Client: My target is a Nudix hydrolase domain-containing protein from Streptomyces.

Target sequence: MSSVVRVGVQAVVRSDDGVLLGLRKNTFGEGTWGLPGGHLEIGETIFEAATRELMEEVGIRPLGLRVACVTDPQPEANHHMQIGVEVLGYEGRITVREPDRCAGWRFFPLDALPEALFVGSVTVLDSVRAGSLHLNRAVSTATWGA

Starting minibinder: SDEKDQVKYYDKNGKVISKLAVEGNSLVKYEKVGDKYEKIYEIPFDPEDEMDLTIIRSLRSLFKLLN

In silico complex, binder last:
């Protein structure tokens, strides 16, 4: 059995210096900067998945979470649905916990995001730059649906 | 329709342009055309598949939080 829809979480960790992105390596989207995240696993809520990924990849435990973005699945392209989750504070130090898959974590100002963004994070980052909860923008739906 | 099982998408002027809903065991996308919603696609879930069941439950819980 395989699911027609795949659900991923993308965690938004912010600071005065911007949003936390990691340089992806040895994985889909290698060479692009993406949010911490991964796929929903059997039995998890969205918030449980975001918490697990943050601990596994970044070494931090969120103190609170809020939904930032719900994207559409794209039946024609890959059927991934990305859920952006804003982190409302955290404990721990940001570290590279999976060095085989991430070359480093850096904060980027929202008005100076890197050119090479991970496709799975783009819509979530667009929502964050808009400064409010946007479940989808018409522009974002059209661009990633092509 | 039940706002707790759906999320709406808005243009920059605050007008609804589309929605995504969990209806039964399906994920359904609608576009707003005039005053009516037109179904764009429907993706069925298998409620006996553990991963599909996880997705249905997680999306319903998530949509409830958003409404």
């Amino acid at each position: 059995m395989s699911s027609v829809v795949r659900v991923g979480v993308q965690a938004v960790v912010r600071s005065d210096d911007g949003v936390l992105l990691g340089l992806r390596k040895n994985t889909f989207g290698e060479g692009t900067w993406g949010l911490p995240g991964g796929h929903l696993e059997i039995g998890e809520t969205i918030f449980e998945a975001a918490t697990r990924e943050l601990m596994e990849e970044v070494g931090i435990r969120p103190l609170g979470l809020r939904v930032a973005c719900v994207t559409d699945p794209q039946p024609e392209a890959n059927h991934h649905m990305q859920i952006g989750v804003e982190v409302l504070g955290y404990e721990g130090r940001i570290t590279v916990r999976e060095p085989d898959r991430c070359a480093g974590w850096r904060f980027f100002p929202l008005d100076a995001l890197p050119e090479a963004l991970f496709v799975g994070s783009v819509t979530v980052l667009d929502s964050v730059r808009a400064g409010s909860l946007h479940l989808n923008r018409a522009v974002s739906t059209a661009t990633w649906g092509a | 329709s039940d706002e707790k099982d759906q999320v709406k998408y808005y243009d920059k002027n605050g007008k609804v342009i589309s929605k995504l809903a969990v209806e039964g065991n399906s994920l359904v996308k609608y576009e707003k055309v005039g005053d009516k919603y037109e179904k764009i696609y429907e993706i069925p879930f298998d409620p006996e598949d553990e991963m599909d069941l996880t997705i249905i439950r997680s999306l319903r819980s998530l949509f409830k939080l958003l409404n």

Consultant: All structures and binding changes here are computed predictions, with no measurement to confirm them.

Client: Should I expect editing the binder's Tyr9 to Phe, Phe45 to Trp and Met51 to Pro to boost binding?

Consultant: No, expect a steep decline, with no reliable placement on the target. Phe9 lacks the hydroxyl that lets Tyr9 hydrogen-bond to the target's Val70 backbone. Trp45 adds bulk where Phe45 meets the target's Val5, and proline may distort the helix where Met51 covers target residues Leu40 to Ile42. Any could be responsible.

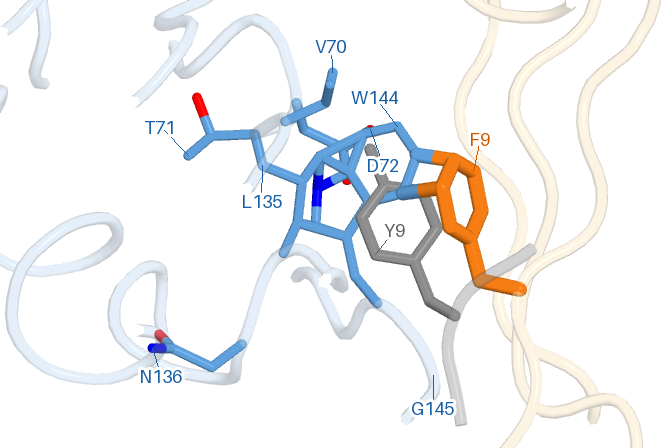
Tyr9 to Phe near the target's Val70 and Asn136, with the old side chain gray, the new one orange and target residues blue. Throughout, dashed lines are the polar contacts of just the one model drawn; only those that persist from model to model count as bonds in the text.

Client: Does Ser61 to Glu retain, exceed or fall short of the starting design's binding?

Consultant: It is predicted to retain it. Ser61, on the binder's helix, makes no lasting contact, and Glu61 only grazes the target's Thr45. The starting design remains the reference.

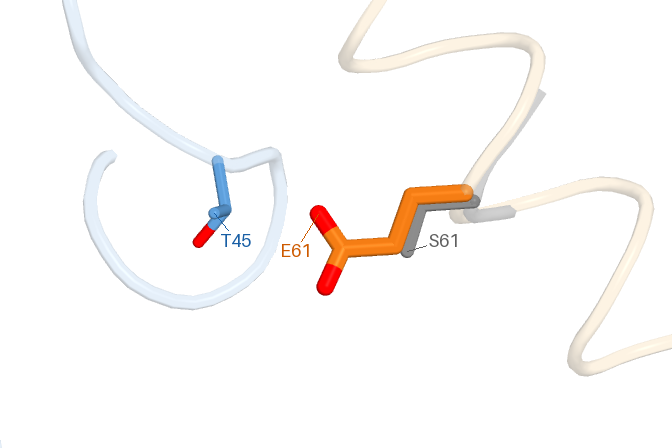
Ser61 to Glu beside the target's Thr45.

Client: Evaluate the effect on affinity of Phe45 to Met, Glu50 to Asp and Asp52 to Thr.

Consultant: Predicted affinity decreases. Met45 and Asp50 keep their predecessors' contacts with the target's Val5 and Ile42, respectively. Thr52, however, loses Asp52's hydrogen bond to the target's Ser3, a plausible but unproven cause.

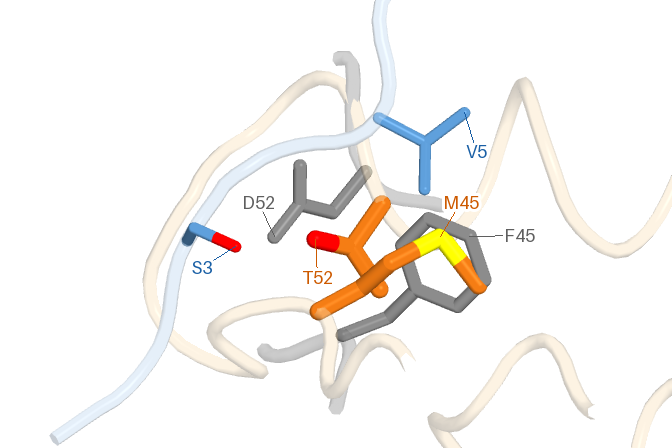
Phe45 to Met and Asp52 to Thr, with the target's Ser3 and Val5.

Client: Which way does binding move with Tyr41 to Arg, Ser58 to Ala and Leu62 to Phe?

Consultant: Sharply downward in the prediction, leaving no credible complex. In the reference, Tyr41 hydrogen-bonds to the backbone of the target's Pro73, and Ser58 to that of Glu44. Both bonds are put at risk, while Phe62 may crowd the target's Val67 and Ile83.

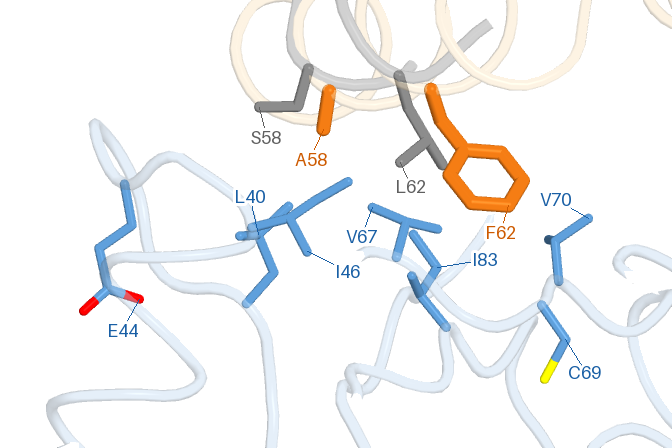
Leu62 to Phe and Ser58 to Ala, near the target's Glu44, Val67 and Ile83.

Client: Would Val7 to Leu, Phe45 to Leu and Ser58 to Gln strengthen the grip?

Consultant: Yes, the modelled grip strengthens. Leu7, on the binder's first strand, reaches the target's Val70, whereas Val7 only brushed Leu135. Gln58 trades serine's bond to the target's Glu44 backbone for one to the Ile46 backbone, and lies against Leu40 and Thr45. Leu45 gives up the target's Val5 and just skims Ser3. Longer reach at 7 and 58 may explain the gain, though neither edit is isolated. This becomes the reference.

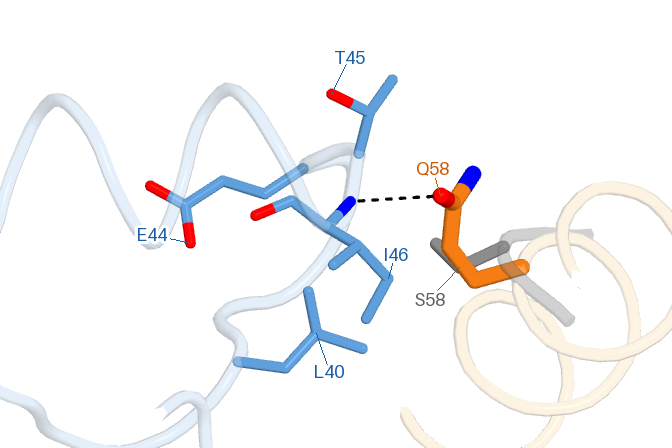
Ser58 to Gln among the target's Leu40, Glu44, Thr45 and Ile46.

Client: Should I expect a boost from Leu45 to Ile, Glu50 to Ala and Leu65 to Ile?

Consultant: No, expect a large decline. Ala50 still meets the target's Ile42, but Ile45 loses the faint Ser3 contact and Ile65 leaves Ala142. The binder's Met51 and Gln58 also let go of the target's Leu40. Isoleucine branches closer to the backbone than leucine and may fit less well.

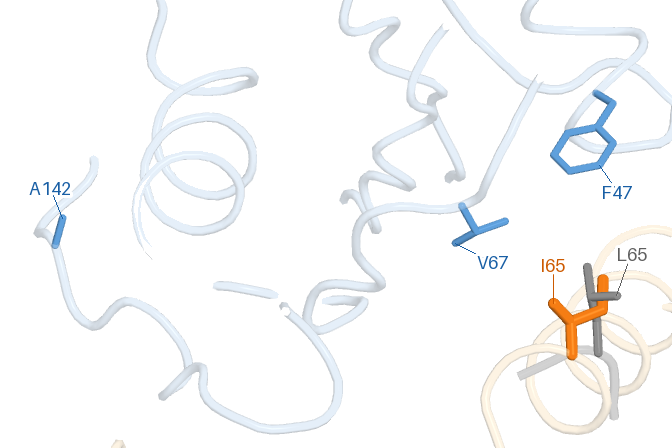
Leu65 to Ile, with the target's Phe47, Val67 and Ala142.

Client: How does a design with Leu45 to Ile, Ile55 to Thr and Leu66 to Tyr compare with the reference?

Consultant: Its predicted binding falls far short. Thr55 still meets the target's Val7, but brings a polar hydroxyl to a greasy contact. Tyr66 keeps the target's Val67 and adds Leu133, while Ile45 again has no partner. The binder shifts, and its Leu27, Asp52 and Leu65 lose contacts, perhaps outweighing those gained.

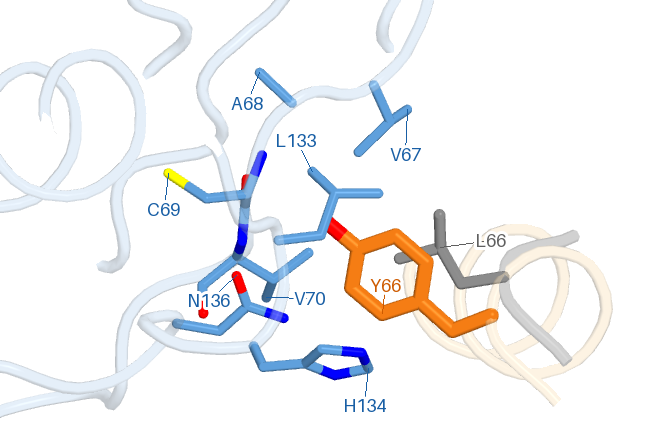
Leu66 to Tyr near the target's Val67 and Leu133.

Client: What does Tyr10 to Arg do to affinity?

Consultant: Nothing discernible is predicted. Tyr10 rests against the target's Leu135 and Asn136, and Arg10 keeps neither contact, suggesting they contribute little. The reference stays.

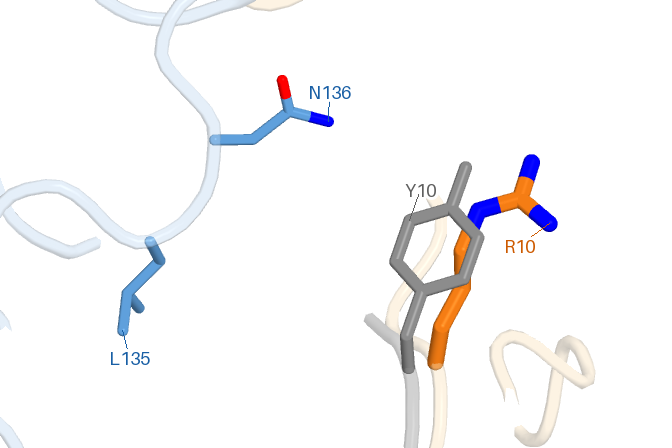
Tyr10 to Arg beside the target's Leu135 and Asn136.

Client: Indicate the direction of any change with Leu7 to Phe, Tyr41 to Gln and Ile55 to Met.

Consultant: Downward: computed binding deteriorates greatly, and the binder finds no dependable position. In this reference, Tyr41 hydrogen-bonds to the target's Asp72 and leans on Pro73, a double role glutamine may not fill. The other edits reshape hydrophobic contacts with the target's Val70 and Val7, so the cause is uncertain.

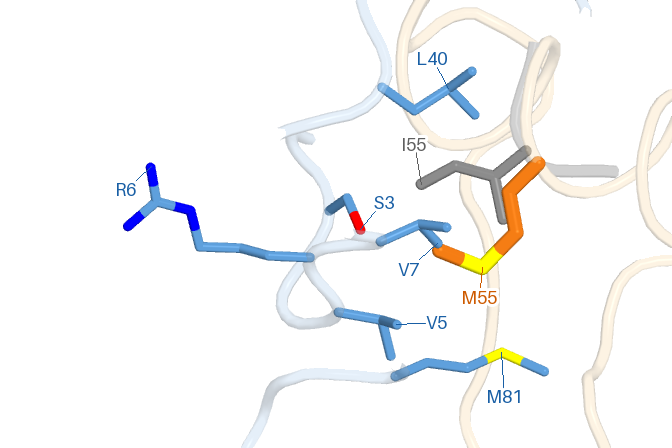
Ile55 to Met, overlaid on the reference pose, near the target's Val5, Val7 and Met81.

Client: Would Tyr9 to Phe, Gln58 to Leu and Leu66 to Met tighten the hold?

Consultant: No, the predicted hold weakens. The binder shifts, and all the new side chains touch more of the target. Yet Phe9 and Leu58 cannot make the hydrogen bonds to the target's Val70 and Ile46 backbones, and the binder's Leu27, Tyr41 and Ile43 leave the target's Pro73. Wider contact apparently fails to compensate.

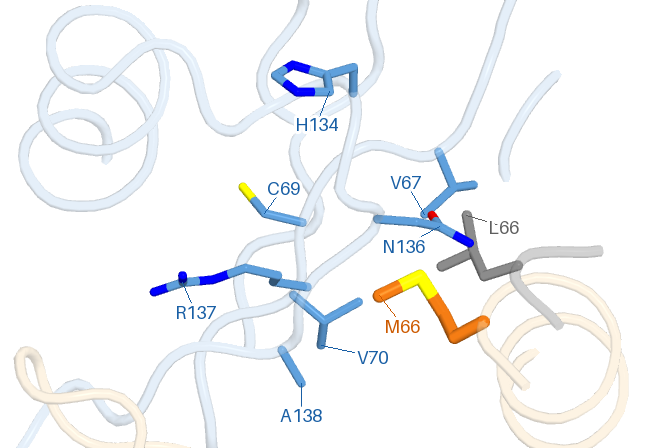
Leu66 to Met among the target's Val67, Val70, Asn136 and Arg137.

Client: Is a boost likely from Leu20 to Tyr, Tyr41 to Val and Leu66 to Tyr?

Consultant: No, expect a severe decline, with no trustworthy binding mode. Valine cannot reproduce Tyr41's hydrogen bond to the target's Asp72. The new tyrosines may also be too bulky where Leu20 and Leu66 meet the target's Asp72 and Val67.

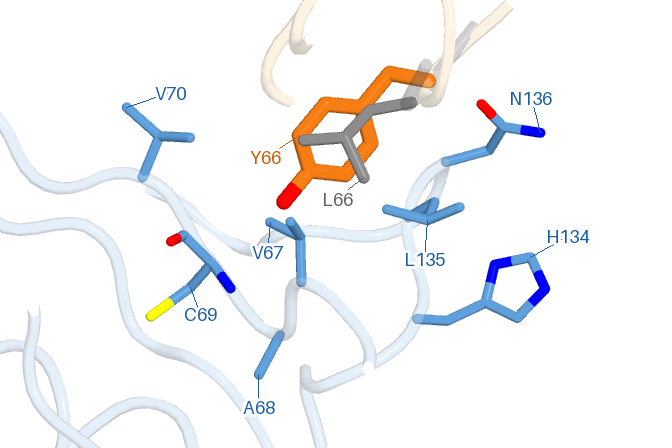
Leu66 to Tyr, with the target's Val67, Ala68 and Cys69.

Client: Does combining Tyr41 to Met, Asp52 to Leu and Leu66 to Thr match the reference's binding?

Consultant: It is predicted to fall far short, and its placement is unresolved. Met41 and Leu52 lack the polar groups that bond to the target's Asp72 and Ser3, and Thr66 offers the target's Val67 less hydrophobic surface.

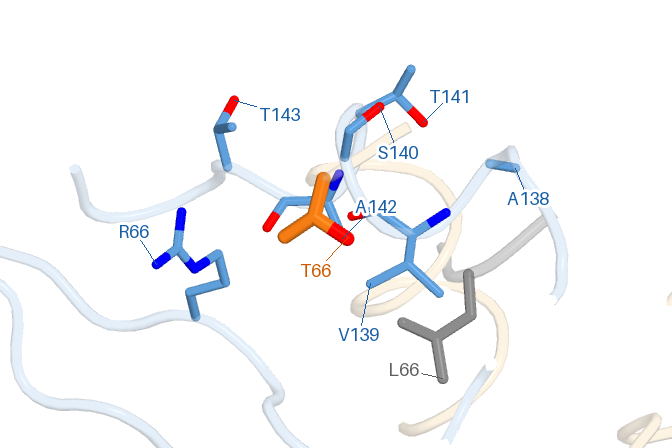
Leu66 to Thr, overlaid on the reference pose, near the target's Ala138, Val139 and Ala142.

Client: Evaluate Leu62 to Ala.

Consultant: Predicted affinity increases. Leu62 presses against the target's Val67, Val70 and Ile83, whereas Ala62 only brushes Ile46, Val67 and Val70. The binder shifts, bringing its Leu66 onto the target's Ala68 and Cys69 and its Leu27 onto Met81. A smaller side chain may let the helix settle better. This is the new reference.

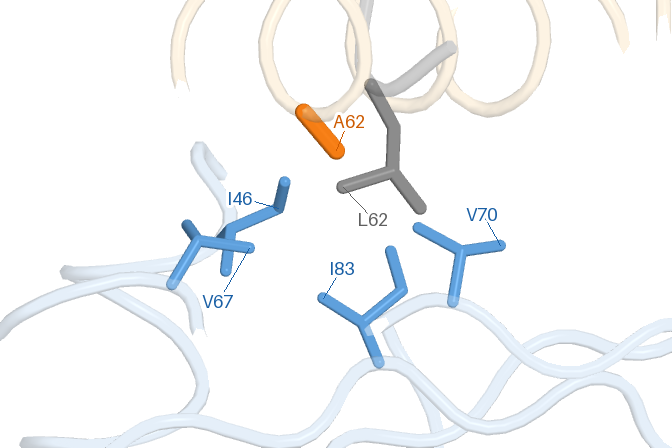
Leu62 to Ala, facing the target's Ile46, Val67, Val70 and Ile83.

Client: Which direction does Phe63 to His take binding?

Consultant: Steeply downward, by prediction. Phe63 lies against the target's Val70, but the more polar His63 has no stable partner, and the binder adopts a different pose. This lone edit suggests that the hydrophobic ring helps seat the helix.

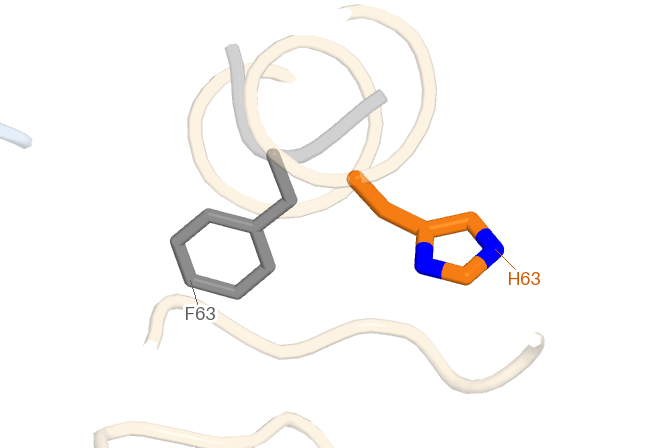
Phe63 to His, with the old binder laid onto the new pose and no target residue near enough to draw.

Client: Would Tyr41 to Lys, Glu50 to Ile and Asp52 to Asn improve the grip?

Consultant: No, the modelled grip is much weaker, with no convincing arrangement. Lysine might pair with the target's Asp72, but lacks the ring that Tyr41 sets against Pro73. The other edits remove negative charges beside the target's Ile42 and Ser3, so the blame cannot be assigned.

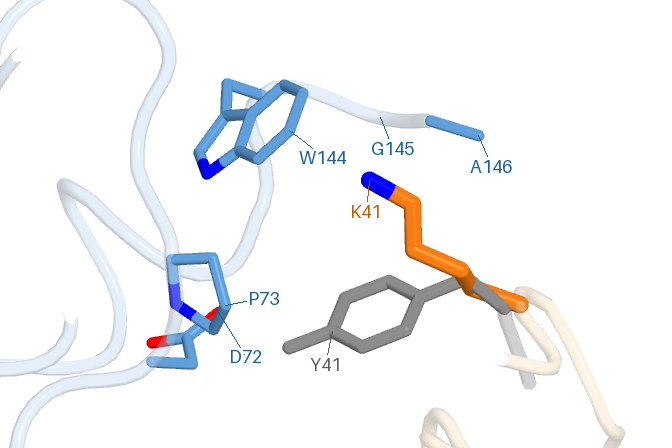
Tyr41 to Lys, overlaid on the reference pose, near the target's Asp72 and Pro73.

Client: Should I expect a gain from Pro44 to Leu, Ala62 to Pro and Leu66 to Val?

Consultant: No, expect a major decline and no well-defined complex. Pro44 has no regular target contact to lose, but Pro62 may break the helix, and Val66 may be too short to span target residues Val67 to Cys69 as leucine does.

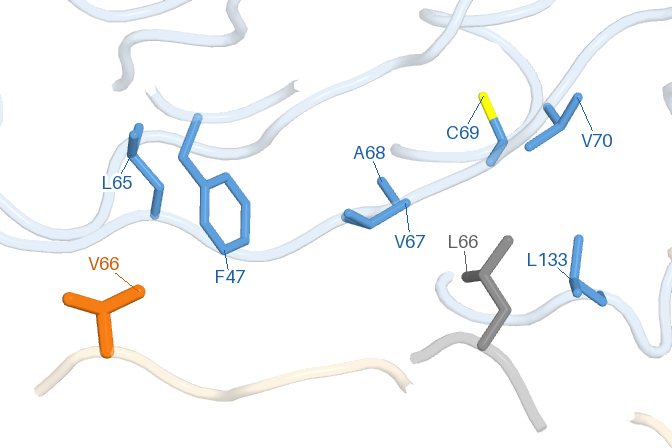
Leu66 to Val beside the target's Val67, Ala68 and Cys69.

Client: Where do Tyr9 to Lys, Asp11 to Asn and Phe63 to His leave binding relative to the reference?

Consultant: Far short of it, in the prediction. The pose changes, Lys9 and His63 both lose the target's Val70, and Asn11 drops a faint contact with Leu135. The histidine is very damaging alone, so it could account for this.

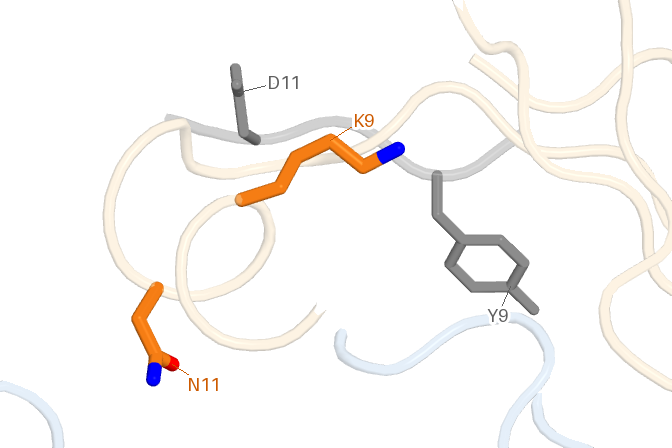
Tyr9 to Lys and Asp11 to Asn, with the old binder laid onto the new pose and no target residue within drawing range.

Client: Assess the effect on affinity of Tyr10 to Arg, Val22 to Ile and Ser61 to Glu.

Consultant: Predicted affinity increases, although the edited residues' own contacts do not explain it. Arg10 merely grazes the target's Leu135, and positions 22 and 61 stay clear. Elsewhere, the binder's Tyr41 and Ile43 gain the target's His79, its Leu27 moves from Met81 to Val5, and its Lys29 loses a salt bridge to Asp72. Arg10 and Glu61 are each neutral alone on earlier references, but that does not establish Ile22 as the cause. All three edits carry forward.

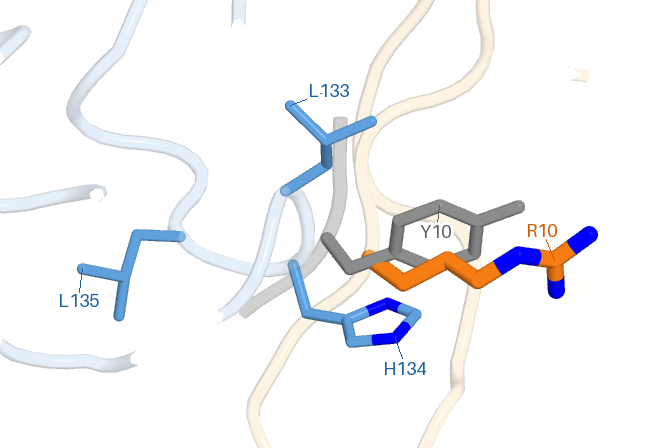
Tyr10 to Arg near the target's Leu133, His134 and Leu135.

Client: Which design is best overall?

Consultant: That last one, with a confidently modelled interface and predicted binding far better than the start's. It carries Leu7, Arg10, Ile22, Leu45, Gln58, Glu61 and Ala62.

Final sequence: SDEKDQLKYRDKNGKVISKLAIEGNSLVKYEKVGDKYEKIYEIPLDPEDEMDLTIIRQLREAFKLLN

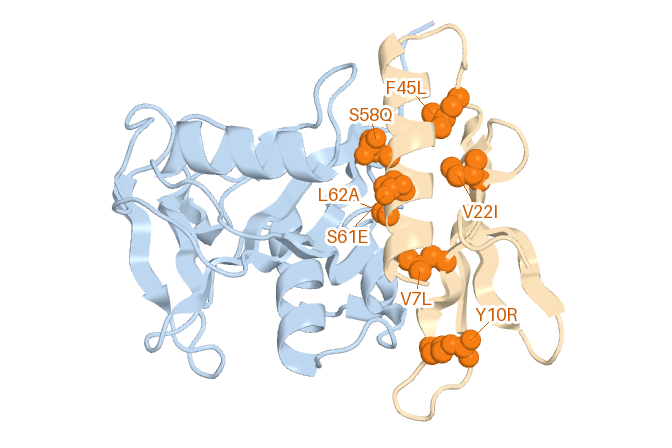
The final complex, with the target pale blue, the binder pale orange and side chains that differ from the start as orange spheres.

Client: What does this target want from a binder?

Consultant: The predictions favor hydrophobic contact held in place by hydrogen bonds. On the binder's strands, Leu7 meets the target's Val70, while Leu27 and Ile43 cover Val5. Along the helix, Met51 meets the target's Ile42, Ile55 covers Val5 and Val7, and Leu65 and Leu66 cover Phe47 and Val67 to Cys69. The favored hydrogen bonds run from the binder's Tyr9, Thr54 and Gln58 to the target backbone at Val70, Gly43 and Ile46, from Tyr41 to the target's Asp72, and from Asp52 to its Ser3.

The clearest preferences, from lone edits, are small alanine over leucine at binder position 62 and phenylalanine over histidine at 63. Positions 10 and 61 tolerate charge. The predictions also argue against prolines in the helix and against replacing Tyr9, Tyr41, Asp52 or Leu66, though that evidence comes only from combined edits.